Designing a minibinder for osmotically inducible protein C

The target is osmotically inducible protein C, or possibly one domain of it: MATVNGIDVNNLNGMIEAVKQNPTLAQATFHSHTAWKRGFQSEAAIGDYVQAGATVPRGRSFRLTGDHPEGLLGQNTAPAAVETLIAAAGACIAGGWATFGAAMGIPVEALEIDLEGDVDLQGFMGLGKNVRPGLQRIRGTIYVKSPASDEQLQSLKDTAEKRSPVVDSLRVPVQTVWKRKS

The starting binder is: SKESFREFIRRNVPPEEAEALQRFLDSVLAQSPRLAEAYEKAEAAEGAEVKDAVAAFLLYYSQAMQRQADSMSEEESRLNGRMNEMIKLYMKAQ

Modelled complex:
């Protein structure tokens, strides 16, 4: 019974105990390099990250692309950035269900998450009076198959959402500087 | 002067289990240069640095085992559980 929800409980507990002893092991920095291509099209590369003050080589690079649907002046070659944001929230919540479920001994046999985000595009366009450009809310439904009680599943849901780095990051400011390219 | 992790295993489990754990450790270290490096650093550490060095070894060990989780036999999974516990106990004993 070492594996719950695809997570080895011994490995999970080992990582937790290591960080309890040495909290600097939990310090991590993730990177993304995004290149604009044309119009609404972009390509992001994600590779190595930093943990505990050292670069962790992954041996591979991941690519994410962005675009818009034609109705929003894109070429429909990739999701809109706001759709990728919602998908990242879904992925992070799903990982929380698996991981906290493993820590709590709550098996998850199937999990699907539908999320919706509402936006008024006037904000992006600079139109309207006092229209925020961002998502007004993100809401949805989690469909779960589990032998656990409703009370256990509610507790797991609350934990997974409360402890989600992605969900919590939705209120973090983005700060940049610009430099001229040669 | 510090008790090595392998000595700690021999002191804390029956001899046959200790031999199985040591062979398992050898196999895991052979597969992961980063883990082997963390292990050597933990063995070389002294004084106040030992607990933190063993903590780093425990983290890298747990990560290495997670990469293999889907391919481990029942016996390997059992040995992983015992090994994880031994590293944790060794860390706390420092």
């Amino acid at each position: 019974m070492a594996t719950v929800n695809g997570i080895d409980v011994n490995n999970l507990n080992g990582m937790i105990e290591a960080v309890k002893q040495n909290p600097t092991l939990a310090q991590a920095t993730f990177h993304s390099h995004t290149a604009w291509k044309r119009g609404f099209q972009s390509e992001a590369a994600i590779g190595d990250y930093v943990q505990a003050g050292a670069t962790v080589p992954r041996g591979r690079s991941f690519r994410l692309t962005g675009d818009h649907p034609e109705g929003l002046l894109g070429q429909n070659t990739a999701p809109a950035a706001v759709e990728t944001l919602i998908a990242a929230a879904g992925a992070c919540i799903a990982g929380g269900w698996a991981t906290f479920g493993a820590a709590m001994g709550i098996p998850v046999e199937a999990l699907e998450i539908d999320l919706e985000g509402d936006v008024d595009l006037q904000g992006f366009m600079g139109l309207g009076k006092n229209v925020r450009p961002g998502l007004q809310r993100i809401r949805g439904t989690i469909y779960v198959k589990s032998p656990a009680s409703d009370e256990q599943l509610q507790s797991l849901k609350d934990t997974a959402e409360k402890r989600s780095p992605v969900v919590d990051s939705l209120r973090v400011p983005v700060q940049t500087v610009w430099k001229r390219k040669s | 002067s510090k008790e090595s992790f392998r000595e700690f295993i021999r002191r804390n489990v029956p001899p046959e289990e200790a031999e199985a754990l040591q062979r398992f450790l050898d196999s895991v270290l052979a597969q992961s240069p980063r883990l082997a490096e963390a292990y050597e650093k933990a063995e070389a550490a002294e004084g106040a640095e030992v607990k933190d060095a063993v903590a780093a070894f425990l983290l890298y060990y747990s990560q290495a085992m997670q990469r293999q989780a889907d391919s481990m036999s029942e016996e390997e999974s059992r040995l992983n559980g015992r090994m994880n516990e031994m590293i944790k106990l060794y860390m706390k004993a420092q």

Every structure and binding outcome here is a computed prediction, and none is an experimental measurement.

The first round replaces L with K at binder position 59, in helix 4. Following this replacement, the binder is predicted to bind far less tightly. The leucine rests against the target's M15 and L25, while the lysine variant has no reliable bound arrangement. Burying a charge among those greasy side chains is probably too costly. The starting sequence remains the working design.

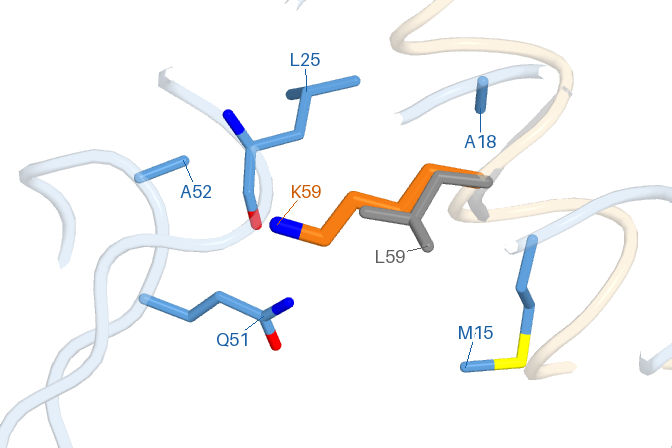
L to K at 59, overlaid on the earlier pose near target M15, A18 and L25, with the old side chain gray, the new one orange and target residues blue. Each close-up shows one of several predicted models, with close polar atoms joined by dashes; the text goes by what most predictions agree on, which may be fewer bonds.

Round two makes two replacements, L to F at position 58 and L to F at position 59. The pair is likely beneficial for binding. F58 keeps the leucine's contacts with target G14 and A18. F59 still meets M15 and L25 but also reaches A18, V19 and Q51, and the binder's S62 settles against G14 and M15. The larger rings seem to fill this mostly nonpolar surface better, though neither can be credited alone. Both enter the working design.

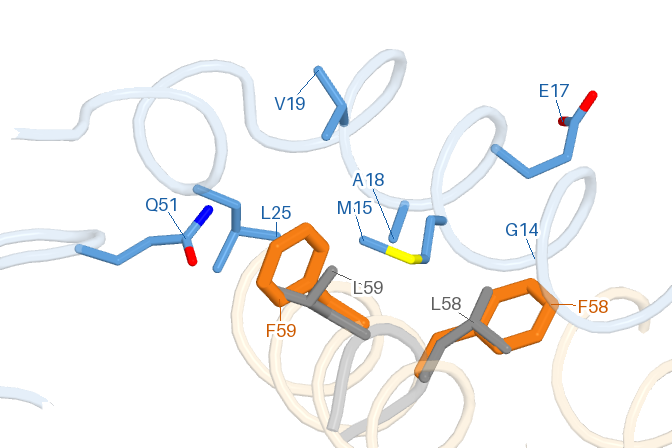
L to F at 58 and 59, with target G14, M15, A18, V19, L25 and Q51.

Round three tries F to Q at position 59 and N to H at position 84, in helix 5. When these are introduced, predicted binding declines sharply. Glutamine touches target L25 and hydrogen bonds to its backbone, but gives up M15, A18, V19 and Q51. The binder's D52 also loses a backbone hydrogen bond with target N22. H84 preserves the asparagine's bond to the target's N10 backbone, so suspicion falls on the lost ring. Neither replacement stays.

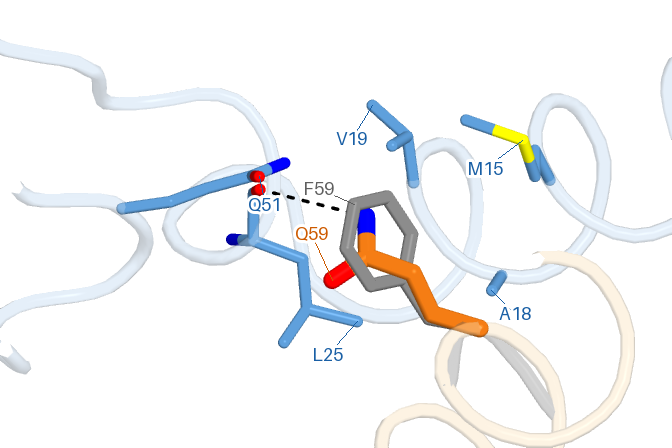
F to Q at 59, with target M15, A18, V19, L25 and Q51.

Round four takes N to H at position 84 alone. Here the predicted verdict is neutral. Histidine, which can also donate a hydrogen bond, holds the target's N10 as asparagine does and adds a contact with N11. The working design keeps N84, and the previous round's drop can now be traced mainly to the glutamine at 59.

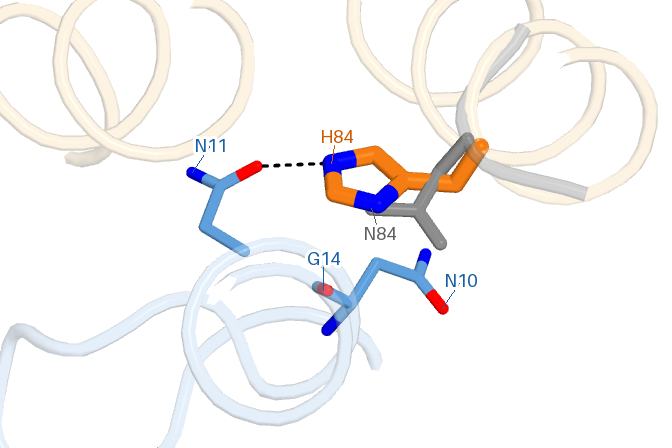
N to H at 84, with target N10, N11 and G14.

Round five pairs F to I at position 59 with Y to M at position 60. With these, the binder is expected to hold the target far more weakly. No dependable complex emerges, so there are no new contacts to read. Y60 only grazes target Q51 and A52, whereas F59 is deeply involved. Isoleucine is hydrophobic, but its short, branched shape may be a poor substitute for the ring, although the methionine could contribute too. Both are dropped.

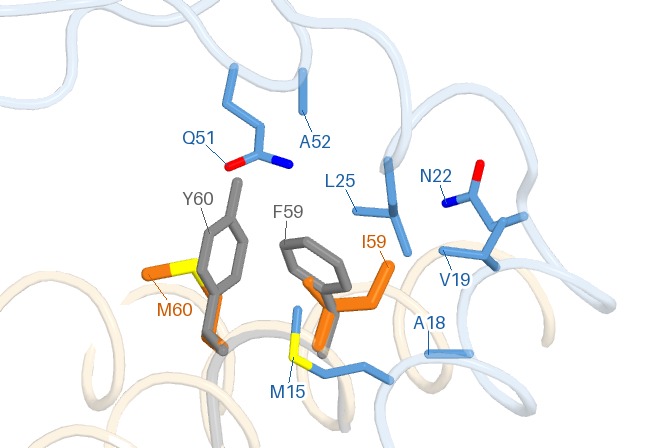
F to I at 59 and Y to M at 60, overlaid on the earlier pose near target M15, L25, Q51 and A52.

Round six changes A to K at position 55, one helical turn from F59. This is likely very detrimental to binding. Alanine's methyl group sits against target A18 and Q21, and with lysine the binder finds no convincing placement. There is probably too little room for a long, charged side chain. A55 stays.

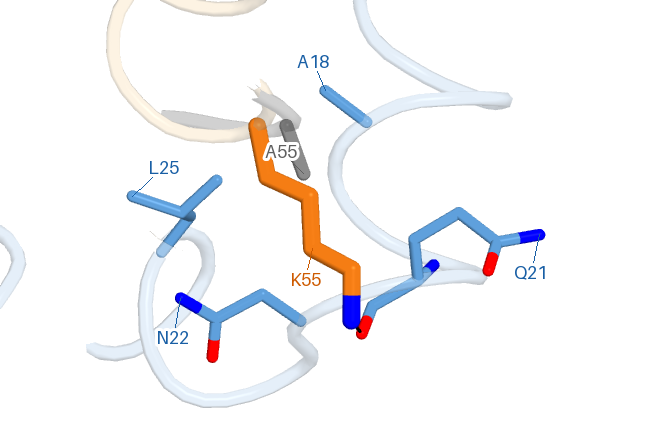
A to K at 55, with target A18, Q21, N22 and L25.

Round seven combines R to E at position 34, in helix 3, with K to S at position 51, in helix 4. With both introduced, modelled binding holds steady. Glutamate lets go of target V56, which the arginine touches, while serine keeps the lysine's contact with Q21. Neither long, positive side chain appears essential. The working design is unchanged.

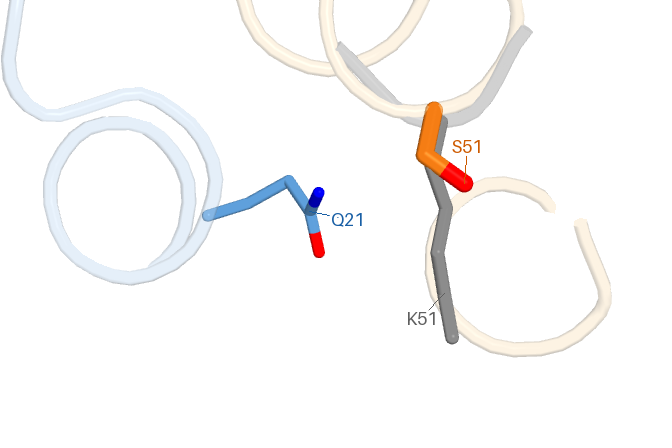
K to S at 51, with target Q21.

Round eight tests D to T at position 52 and Q to T at position 66. The predicted verdict is strongly unfavorable. T52 retains the contact and backbone hydrogen bond with target N22 but loses the aspartate's bond to Q21. T66 only brushes target N11, to which glutamine hydrogen bonds, and the binder's K88 slips off target E17. Threonine is polar, but apparently lacks the reach or geometry for these bonds. The loss cannot be divided between the two replacements, and neither is kept.

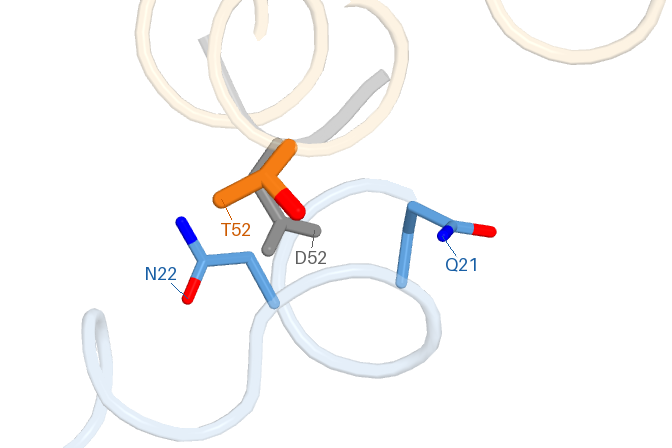
D to T at 52, with target Q21 and N22.

Round nine changes D to R at position 52. Following this, the binder is predicted to bind less tightly. Again the contacts with target N22 survive and the hydrogen bond to Q21 disappears. Aspartate can accept a bond from the glutamine's amide, which arginine's side chain cannot. Both variants at 52 thus suggest that this bond matters, and D52 remains.

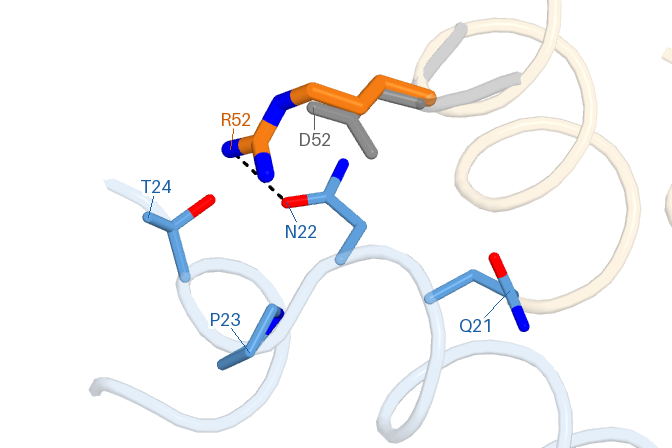
D to R at 52, with target Q21, N22, P23 and T24.

Round ten replaces A with V at position 69, farther along helix 4. This is likely beneficial for binding. Alanine lightly touches target D8 and N11, and valine just as lightly touches T3, G6 and D8, while the binder's F59 loses contact with target A18. A little more bulk may suit this loop, but the contacts do not really explain the gain. V69 joins the working design.

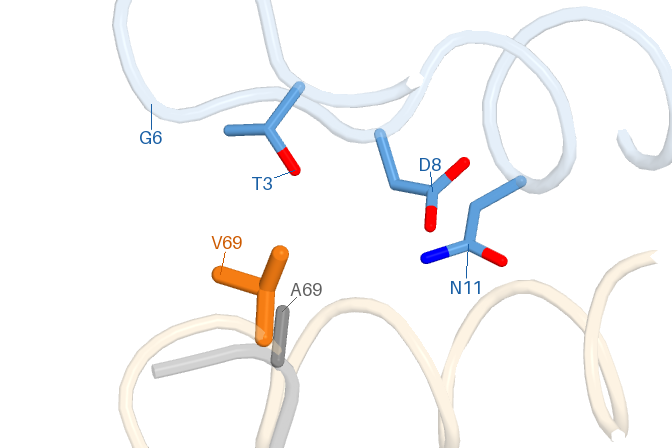
A to V at 69, with target T3, G6, D8 and N11.

Round eleven brings R to K at position 34 and F to P at position 59. When they are introduced, predicted binding falls steeply. The model cannot settle on a complex. Lysine is a mild substitute at a position that has already tolerated glutamate, so proline is the likelier cause. It removes the aromatic ring and, lacking a backbone NH, tends to disrupt a helix. Both are discarded.

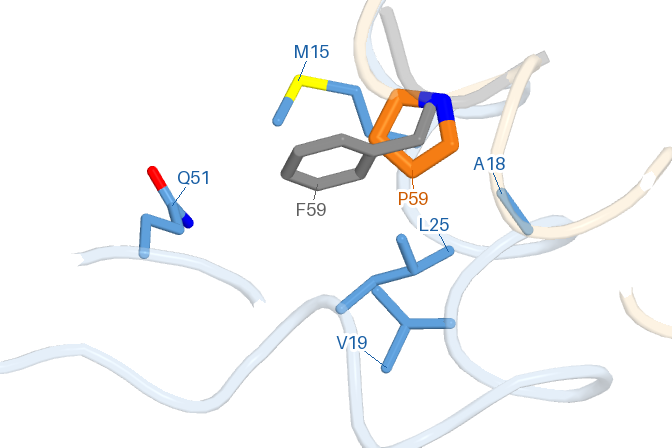
F to P at 59, overlaid on the earlier pose near target M15, A18, V19, L25 and Q51.

Round twelve makes F to L at position 59 and Y to Q at position 60. The computed verdict is unfavorable. Leucine holds target M15 and L25 but misses V19 and Q51. Q60 lacks even the tyrosine's faint contacts, and the binder's D52 loses its backbone bond with target N22. This fits the idea that leucine has suitable chemistry but covers less surface than phenylalanine, though position 60 may share the blame. F59 and Y60 stay.

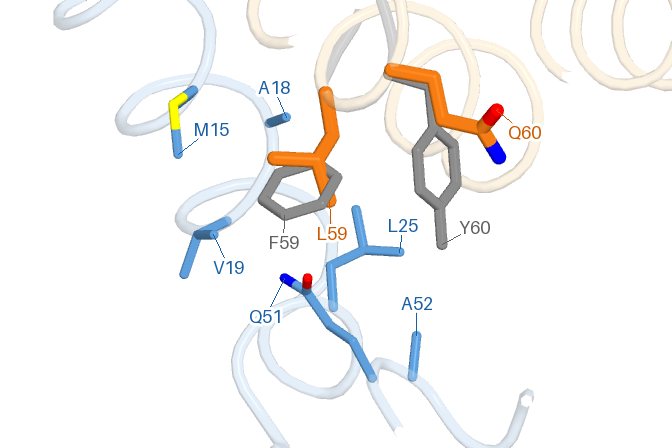
F to L at 59 and Y to Q at 60, with target M15, V19, L25, Q51 and A52.

Round thirteen changes F to G at position 58. Afterward, the binder is expected to bind less tightly. The ring lies over target G14 and A18, whose small size leaves room for a bulky partner, and glycine makes no lasting contact. Nearby, the binder's S62 and N84 form hydrogen bonds to target N11 while losing their contact with G14 and bond to N10, respectively, and F59 regains A18. This shuffle apparently cannot offset the missing ring, and glycine may also loosen the helix. F58 remains.

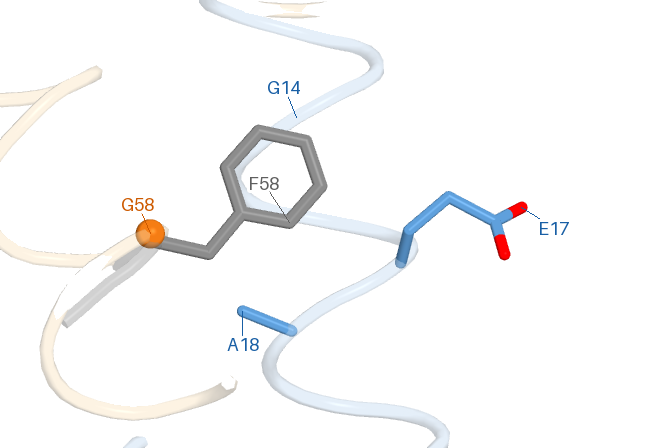
F to G at 58, with target G14, E17 and A18.

Round fourteen tries F to Y at position 58 and L to E at position 89, in helix 5. Together they are likely neutral for binding. Tyrosine covers target G14 and A18 as phenylalanine does, and neither residue at 89 steadily touches the target. The ring seems to be what counts at 58, with room for a hydroxyl. The working design takes neither.

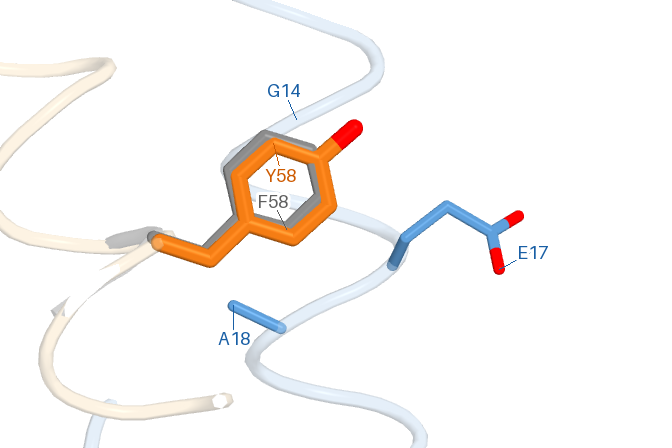
F to Y at 58, with target G14, E17 and A18.

Round fifteen makes F to L at position 24, in helix 2, and M to R at position 72, in a loop. With these introduced, predicted binding improves. Neither position has a persistent target contact before or after, and the binder's S62 loses its contact with target G14, so the contacts offer no explanation. Both replacements are carried forward.

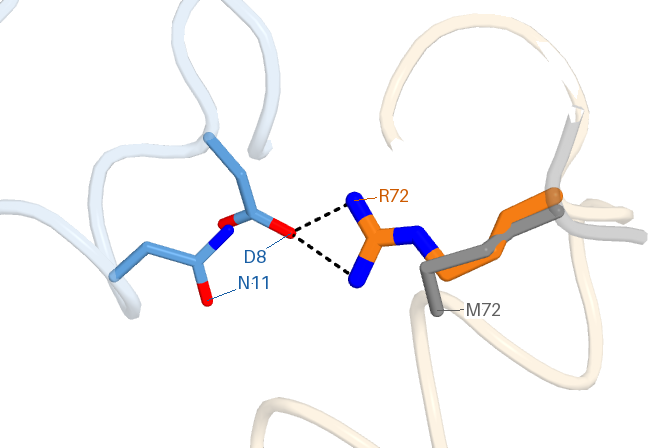
M to R at 72, with target D8 and N11.

The best design overall therefore carries L24, F58, F59, V69 and R72. It is predicted to bind far better than the starting binder, and its interface is modelled with confidence.

Its sequence is: SKESFREFIRRNVPPEEAEALQRLLDSVLAQSPRLAEAYEKAEAAEGAEVKDAVAAFFFYYSQAMQRQVDSRSEEESRLNGRMNEMIKLYMKAQ

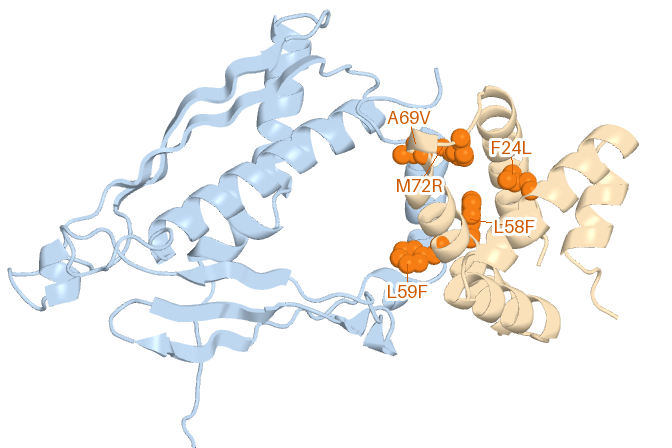
The final complex, with the target pale blue, the binder pale orange and side chains that differ from the start as orange spheres.

For this target, the predictions favor a hydrophobic center on binder helix 4. Phenylalanine suits position 59, against target M15, A18, V19, L25 and Q51. Position 58 does well with phenylalanine or tyrosine over target G14 and A18, and a small alanine suits 55.

Around that center, they favor well-placed polar groups: aspartate at 52 for target Q21, probably glutamine at 66 for N11 and the nearby loop backbone, and asparagine or histidine at 84 for the N10 backbone. The binder's N80 also bonds to target D8 and N11, though it is never varied. Positions 34, 51 and 89 look tolerant, while valine at 69 and the L24 and R72 pair help for unclear reasons.

The predictions argue against charged, polar or smaller residues at 59, especially helix-breaking proline, and against lysine at 55, glycine at 58, and replacements at 52 that give up the hydrogen bond to target Q21.